Biochemist: A tryptophan on a helix is the most distinctive residue of this site on our target, RNA polymerase subunit sigma from Bacillales.

The target sequence is: MSIAVEVLKSNYEGKEGSFIYSLHEECKFNKSAFWDYYNSIVDLTNETLLQDSLDQELSLMLSTTYVFIMRSLLWHFHPKDMYKVKGVPKNKLNLYIERLEIAYLGYFKGEVFKEELHDENLINPKYK

The starting design, an 86-residue minibinder, is: MSELEKAKEKAREFIAQSQDPDSAVYQAFFRPEGSPAPSPPLEPEQAEELLKKIDEAESLEELYALLEEYKKEHPGLMSSLLAALE

Computed backbone of the complex, before any changes:
């Protein structure tokens, strides 16, 4: 089991230290955990580039966690609901969402978007 | 209205939403049966008890201390409430 799969599974299961745990149990946008989750998607895509098909179970884990993240952000901004997440980026949230969307869709396309082509206003700490 | 009364009203509304299946507060803390997530929901009796204690708080310090106490067993829900009060 690759490290990327372990991180994805940890998020799917909501284990402590995962981004999903941060959102669900701490109601906090943990940036470090975000990047661990993001990097696991990119790494998984790199590990599966040459495969004829994608593992249905891994695809379910990825889709489930991605949908949960987007629902949490939607709920946070819902004008009639009091659900709130602490630390949601105020000025760069669109860049975080764009990164996550590109990585998510990239997994299903078998495509890795080059780090240097991302908006320079949000830098992945892995490449500092 | 005092800061304490404003905070109490927000807390009461949040707790009411936590008991309403149509709210995002309720839905955000729902996990499928068999989920490994440790955080239980507030049962109706627990929510009623918390509302009584909120009414009895005499200061912001007492109110926040109460919410932090409930956070021990309901970390996600109470963390969201504390974030909403800010």
């Amino acid at each position: 089991m690759s490290i990327a799969v372990e991180v994805l599974k940890s998020n799917y299961e909501g284990k402590e230290g995962s981004f999903i745990y941060s959102l669900h149990e701490e109601c906090k946008f943990n940036k470090s955990a975000f990047w661990d989750y993001y990097n696991s998607i990119v790494d998984l895509t790199n590990e599966t580039l040459l495969q004829d098909s994608l593992d249905q179970e891994l695809s379910l884990m990825l889709s489930t966690t991605y949908v949960f993240i987007m629902r949490s952000l939607l709920w946070h901004f819902h004008p009639k609901d009091m659900y709130k997440v602490k630390g949601v980026p105020k000025n760069k949230l669109n860049l975080y969402i764009e990164r996550l969307e590109i990585a998510y869709l990239g997994y299903f396309k078998g495509e890795v978007f080059k780090e240097e082509l991302h908006d320079e206003n949000l830098i992945n700490p892995k490449y500092k | 209205m005092s800061e304490l009364e404003k905070a109490k009203e927000k807390a009461r509304e949040f707790i009411a939403q936590s008991q309403d299946p149509d709210s995002a507060v309720y839905q955000a803390f729902f996990r499928p049966e068999g989920s490994p997530a440790p955080s239980p929901p507030l049962e109706p009796e627990q929510a009623e008890e918390l509302l009584k204690k909120i009414d009895e708080a005499e200061s912001l310090e007492e109110l926040y201390a109460l919410l932090e106490e409930y956070k021990k067993e309901h970390p996600g829900l109470m963390s969201s409430l504390l974030a909403a009060l800010e």

What are the comparisons based on?

Structural biologist: Every structure and every change in binding is computed, with nothing measured. Each variant is compared with the template, meaning the best design so far. At first that is the starting design, which cannot be placed reliably on the target.

Biochemist: Take A84N, in the binder's fifth helix, where the alanine has no known partner. Is this variant predicted to be worse at binding than the template?

Structural biologist: No, it is predicted to be about equivalent. With a polar amide there, the binder's position remains uncertain, and we keep the alanine.

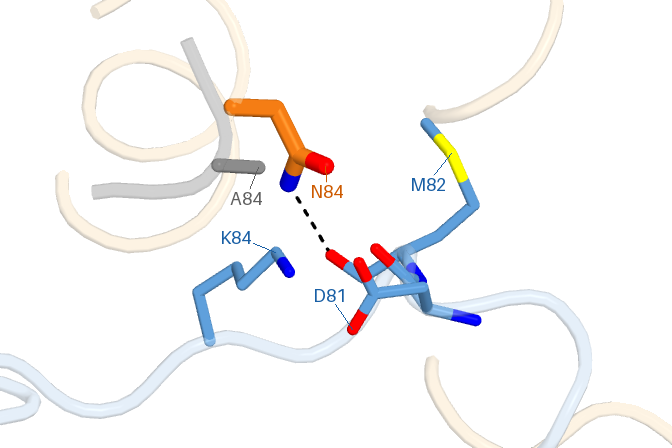
A84N, with the old side chain in gray, the new one in orange, and target D81, M82 and K84 in blue. Throughout, dashed lines are the polar contacts of just the one model drawn; only those that persist from model to model count as bonds in the text.

Biochemist: E86D shortens the acidic residue in the binder's tail, whose contacts are also unknown. Is weaker binding expected?

Structural biologist: No, comparable binding is predicted. The charge is preserved, no dependable arrangement emerges, and the template stays.

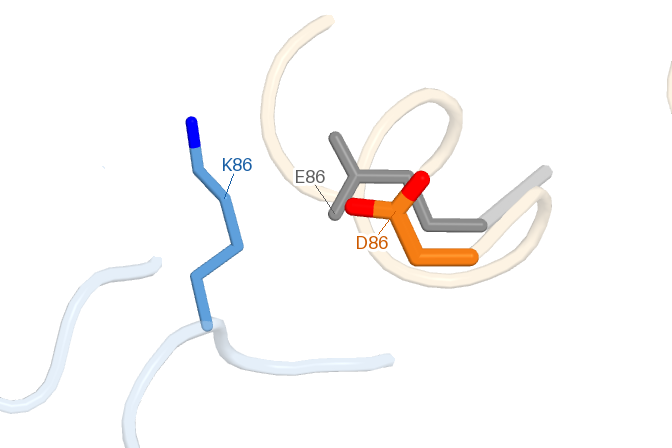
The binder's E86D replacement, shown with target K86.

Biochemist: G76K puts a lysine in the fifth helix, replacing a glycine with no assigned contacts. Would you label it gain, loss or neutral?

Structural biologist: A predicted loss, so it is dropped. Neither design settles clearly on the target, so contacts cannot explain it.

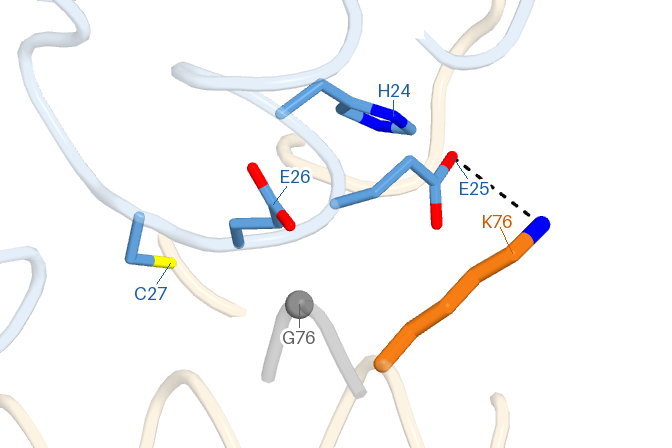
G76K, shown with target H24, E25, E26 and C27.

Biochemist: Binder A37 lies in a loop, with no established partner. Is A37M predicted to make this a weaker binder?

Structural biologist: No, computed binding is essentially unchanged. The longer hydrophobic side chain leaves the docking unresolved, and it is not adopted.

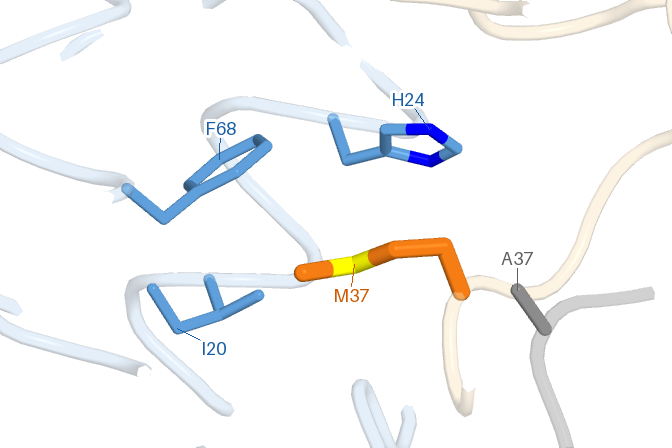
A37M, with the old binder laid onto the new pose and target I20, H24 and F68 drawn.

Biochemist: F29Y adds a hydroxyl to a ring in the binder's second helix, again with no contacts to go on. How would it change the interaction?

Structural biologist: It likely wouldn't, by the prediction. Y29 does have a defined place, against target H24 and Y83 and hydrogen-bonded to the H24 backbone. Those contacts bring no clear advantage, so F29 stays.

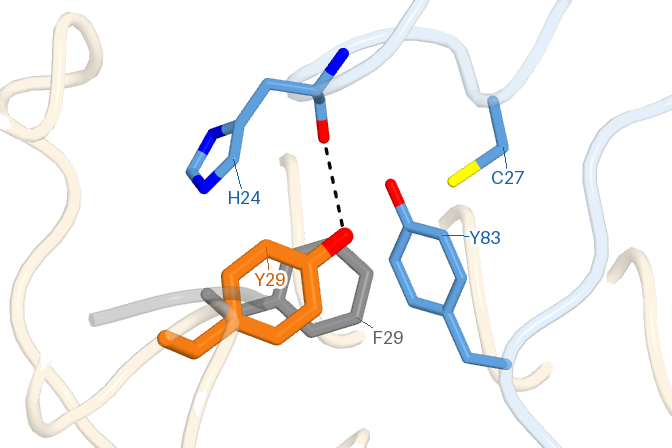
F29Y, shown with target H24, C27 and Y83.

Biochemist: V25K puts a charge in the same helix, where the valine's partners are undetermined. Is this variant worse than the template?

Structural biologist: Yes, it is predicted to be worse, and we keep the valine. Losing a hydrophobic side chain may matter, but without a trustworthy complex that is a guess.

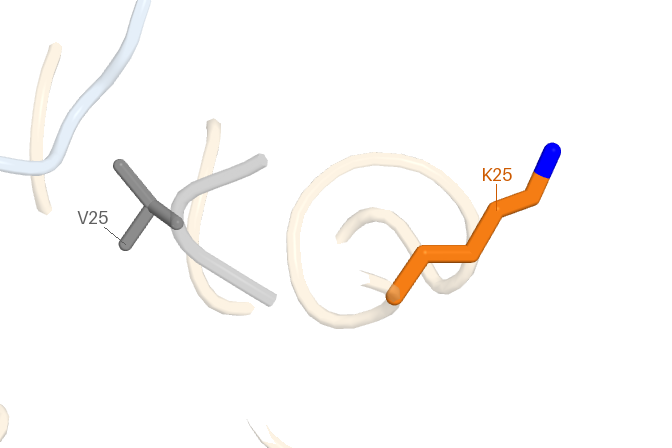
V25K, with the old binder laid onto the new pose and no target residue near enough to draw.

Biochemist: Back at binder A84, still without a known partner, is the A84L variant predicted to bind less well?

Structural biologist: No, similar binding is expected. Leucine does no more than asparagine to settle the binder, so the starting design remains the template.

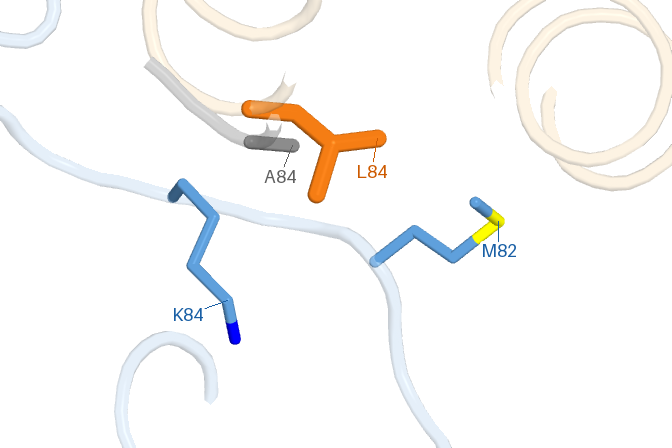
A84L, shown with target M82 and K84.

Biochemist: A24I enlarges a second-helix alanine that has no defined contacts. Gain, loss or neutral?

Structural biologist: A large predicted gain. The binder now docks convincingly, with I24 nestled against target W75, H78, D81 and Y83 and its backbone hydrogen-bonded to D81. The branched hydrocarbon probably fills an aromatic patch that a methyl group covers poorly. This variant becomes the template.

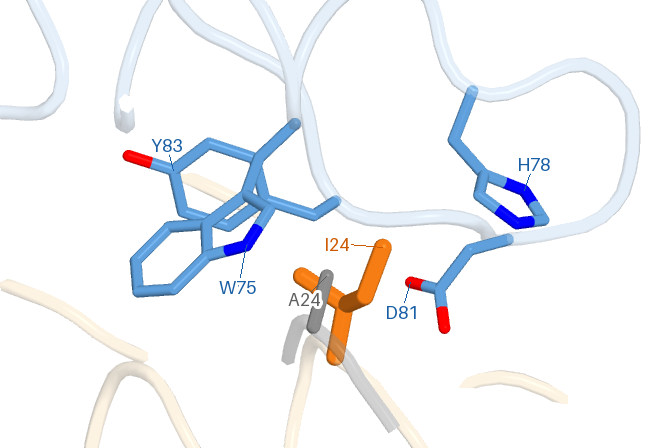
A24I, shown with target W75, H78, D81 and Y83.

Biochemist: One helical turn along, binder A28 now rests against target W75 and Y83. Is A28F expected to make the binder weaker?

Structural biologist: Yes, far weaker in the prediction, and the defined docking is lost. The helix probably lies too close to those rings to admit another. We keep A28.

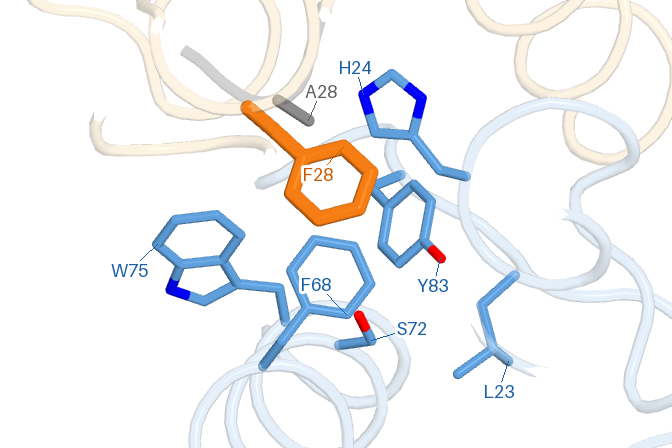
A28F, shown with target L23, H24, F68, S72, W75 and Y83.

Biochemist: Binder V25 touches target M82 and Y83, and its backbone hydrogen-bonds to D81. How would V25M change the interaction?

Structural biologist: It is predicted to weaken it greatly, leaving the binder's placement uncertain. Lysine also does poorly here in the starting design, so a compact, branched side chain may fit better than a long, flexible one. V25 stays.

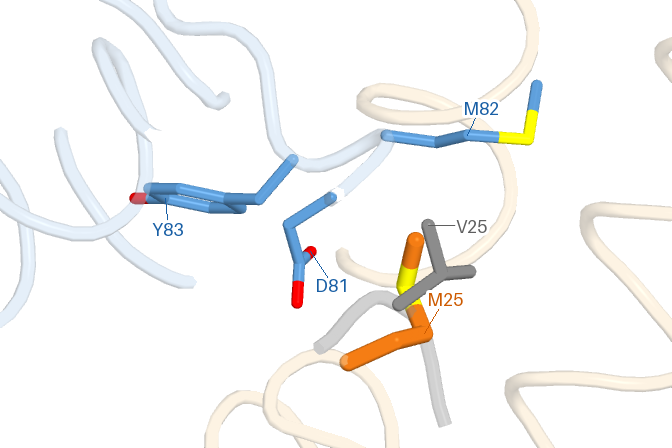
V25M, shown with target D81, M82 and Y83.

Biochemist: Consider A37N/P38F/S79N. In the binder's loop, the A37 backbone hydrogen-bonds to target H24, while P38 has no lasting contact. In the fifth helix, S79 lies against target E26 and C27. Is this variant worse than the template?

Structural biologist: No, it is predicted to be better, and all three replacements carry forward. N37 hydrogen-bonds to the backbone of target E13 and touches G14 and K15. F38 settles on target I20, H24 and F68. N79 keeps the serine's neighbours and adds a hydrogen bond to the target's E25 backbone.

Elsewhere, the backbone of binder S39 bonds to target E25, binder S80 loses its bond to the target's K84 backbone, and binder A84 shifts from target K84 to M82. Burying the phenyl ring and pairing the amides with backbone groups could both help, but their contributions cannot be separated.

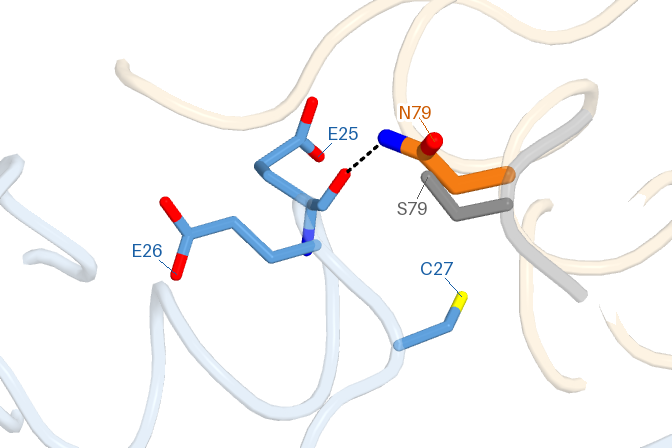
S79N, shown with target E25, E26 and C27.

Biochemist: With that phenylalanine on target I20, H24 and F68, is the F38W variant expected to bind less well?

Structural biologist: Yes, weaker binding is predicted. W38 keeps those partners, reaches target G14 and E25, and hydrogen-bonds to the G14 backbone. Binder K10, G76 and S80 also gain contacts, while A84 leaves target M82. The added contacts don't explain the decline, though the larger ring may shift the binder's seating. F38 stays.

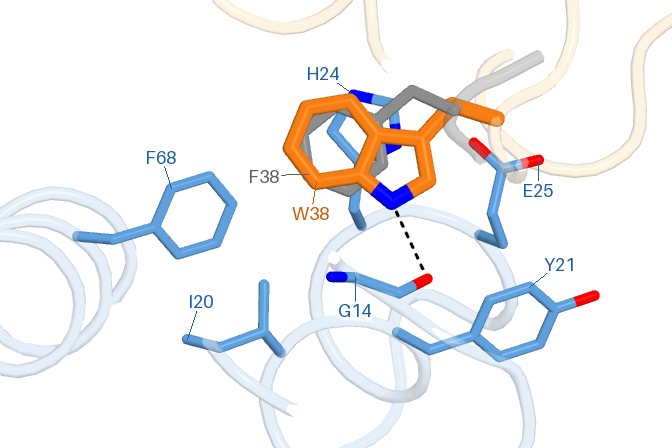
F38W, shown with target G14, I20, Y21, H24, E25 and F68.

Biochemist: Now F14L/F29L/N37D. F14, in the binder's first helix, touches target M82; F29 meets target H24, C27 and Y83; and N37 lies along target E13, G14 and K15. Gain, loss or neutral?

Structural biologist: A large predicted loss, so the template stands. L14 still reaches M82, but L29 only grazes H24. D37 moves to target K15 and Y21, bonding to the E16 backbone. Binder F38 gains target G14, while I24 loses target Y83 and A84 loses target M82. Removing the ring at position 29 is a plausible cause, although the other replacements may share the blame.

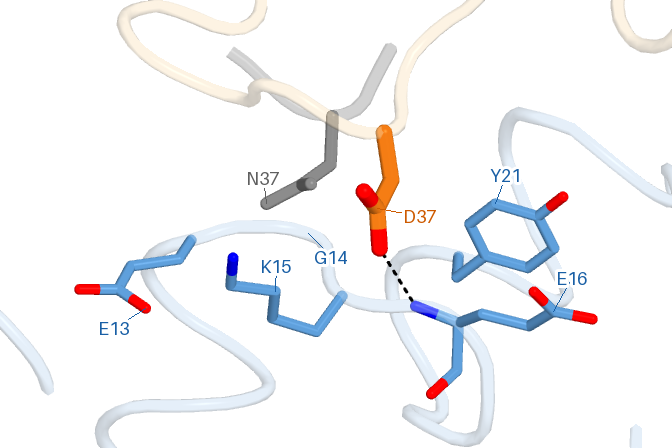
N37D, shown with target E13, G14, K15, E16 and Y21.

Biochemist: F14W alone enlarges the binder ring that rests on target M82. Is it expected to make the binder weaker?

Structural biologist: Yes, predicted binding is much weaker. W14 still touches M82, and binder F38 picks up target G14, so the contacts offer no clear explanation. Perhaps the indole fits poorly between the binder's own helices. We keep F14.

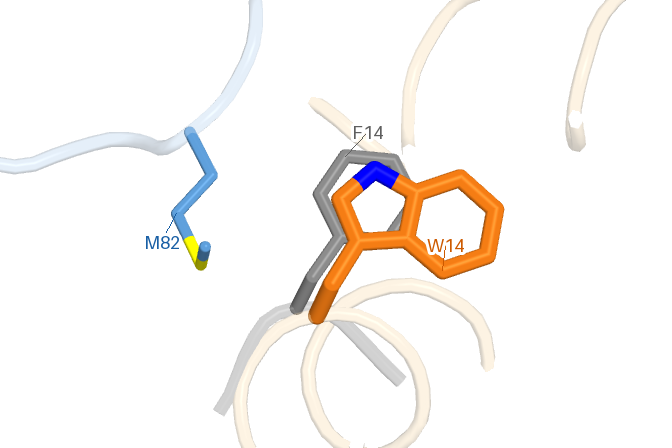
F14W, shown with target M82.

Biochemist: In this template, binder A28 touches target W75 and Y83, and its backbone hydrogen-bonds to H24. How would A28P change the interaction?

Structural biologist: It is expected to weaken it sharply. P28 holds no stable contact, and neighbouring F29 loses target C27 and Y83, although binder Q17 gains a bond to the target's K80 backbone and F38 reaches target G14. Proline lacks an amide hydrogen and probably distorts the helix. Alanine stays, apparently suiting both the helix and the tight space.

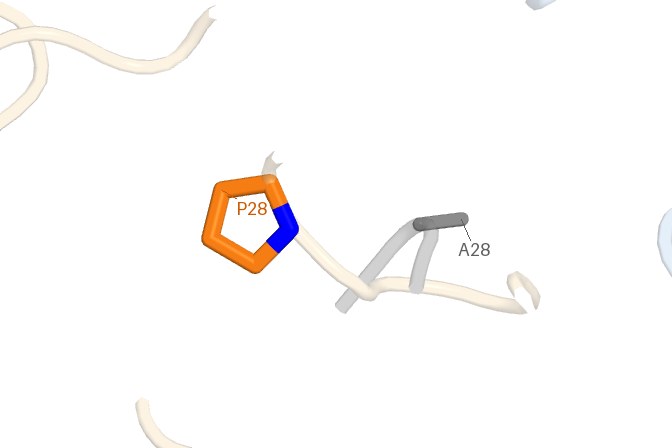
A28P, with the old binder laid onto the new pose and no target residue near enough to draw.

Biochemist: I24A/N37I/F38S changes three binder residues: I24 on target W75, H78, D81 and Y83; N37 on target E13 through K15; and F38 on target I20, H24 and F68. Is this variant worse than the template?

Structural biologist: Yes, it is predicted to be far worse, and is set aside. A24 keeps W75 and D81 but loses H78 and Y83. I37 moves onto I20 and H24, while S38 merely brushes target H24 and E25. Binder V25 and S39 lose their backbone hydrogen bonds and A84 leaves target M82, though binder P36 and S80 gain contacts. Uncovering two hydrophobic patches probably hurts, consistent with the effect of A24I alone.

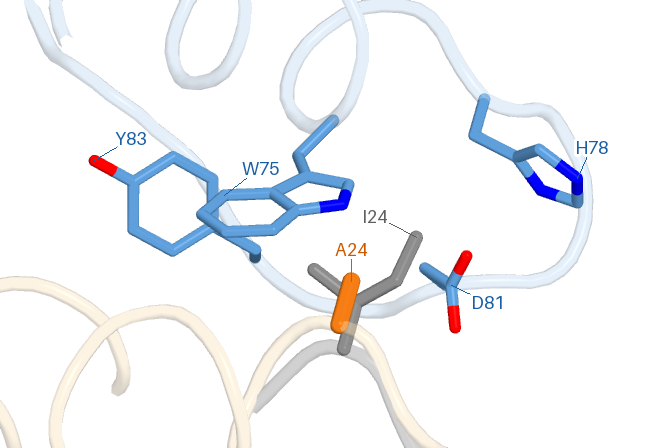
I24A, shown with target W75, H78, D81 and Y83.

Biochemist: Binder A83, in the fifth helix, leans on target K86. Would the A83N variant be expected to bind less well?

Structural biologist: No, better binding is predicted. N83 retains that contact and hydrogen-bonds to the backbones of target C27 and K84. Its amide seems to bridge two target loops, which a methyl group cannot do. This variant becomes the template.

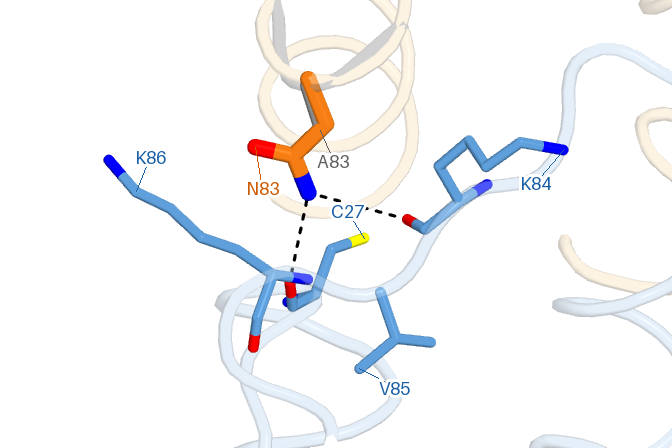
A83N, shown with target C27, K84, V85 and K86.

Biochemist: Take F29T/P75H/N79K. Binder F29 contacts target H24, C27 and Y83. In the fifth helix, P75 skims target E25, while N79 bonds to that residue's backbone and touches E26 and C27. Gain, loss or neutral?

Structural biologist: A large predicted loss, so none is kept. H75 rests on E25 and bonds to its backbone, but T29 scarcely reaches H24, and binder V25 loses target Y83. K79 stays against E26 and C27, gives up the hydrogen bond, and brings a positive charge near target K86. Lost aromatic packing and charge repulsion may both contribute.

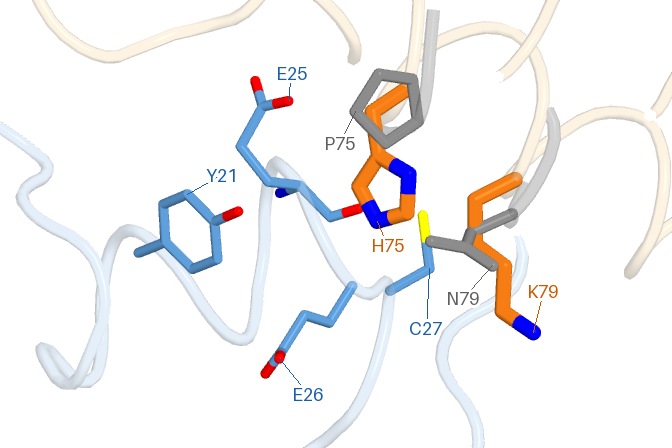
N79K and P75H, shown with target Y21, E25, E26 and C27.

Biochemist: Which design is best overall?

Structural biologist: The one carrying A24I/A37N/P38F/S79N/A83N. It has a confidently modelled interface and is predicted to bind far better than the start.

Its sequence is: MSELEKAKEKAREFIAQSQDPDSIVYQAFFRPEGSPNFSPPLEPEQAEELLKKIDEAESLEELYALLEEYKKEHPGLMNSLLNALE

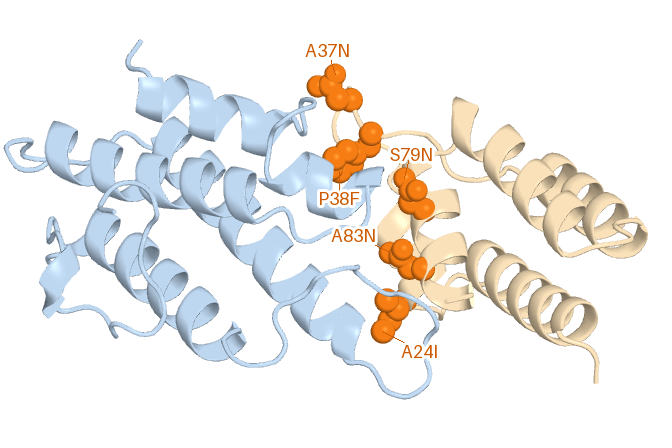
The whole final complex, with the target pale blue, the binder pale orange, and side chains that differ from the start as orange spheres.

Biochemist: What does this target want from a binder?

Structural biologist: The predictions favor a closely fitted hydrophobic face on the binder's second helix: branched I24 against target W75, H78 and Y83, compact V25 on target M82 and Y83, small A28 against the two aromatic rings, and aromatic F29 across target H24, C27 and Y83. Phenylalanine also suits binder position 14, on target M82, and position 38, on target I20, H24 and F68.

Around that core, they favor neutral amides that hydrogen-bond to the target's backbone, at binder positions 37, 79 and 83. Of the retained replacements, only A24I and A83N are assessed on their own, each with a predicted benefit.

The predictions disfavor long side chains at binder position 25, bulk or proline at 28, tryptophan at 14 or 38 and, in the starting design, lysine at 76. Smaller residues at 29 or 38 and charges at 37 or 79 also look unfavorable, though that evidence comes only from combined replacements.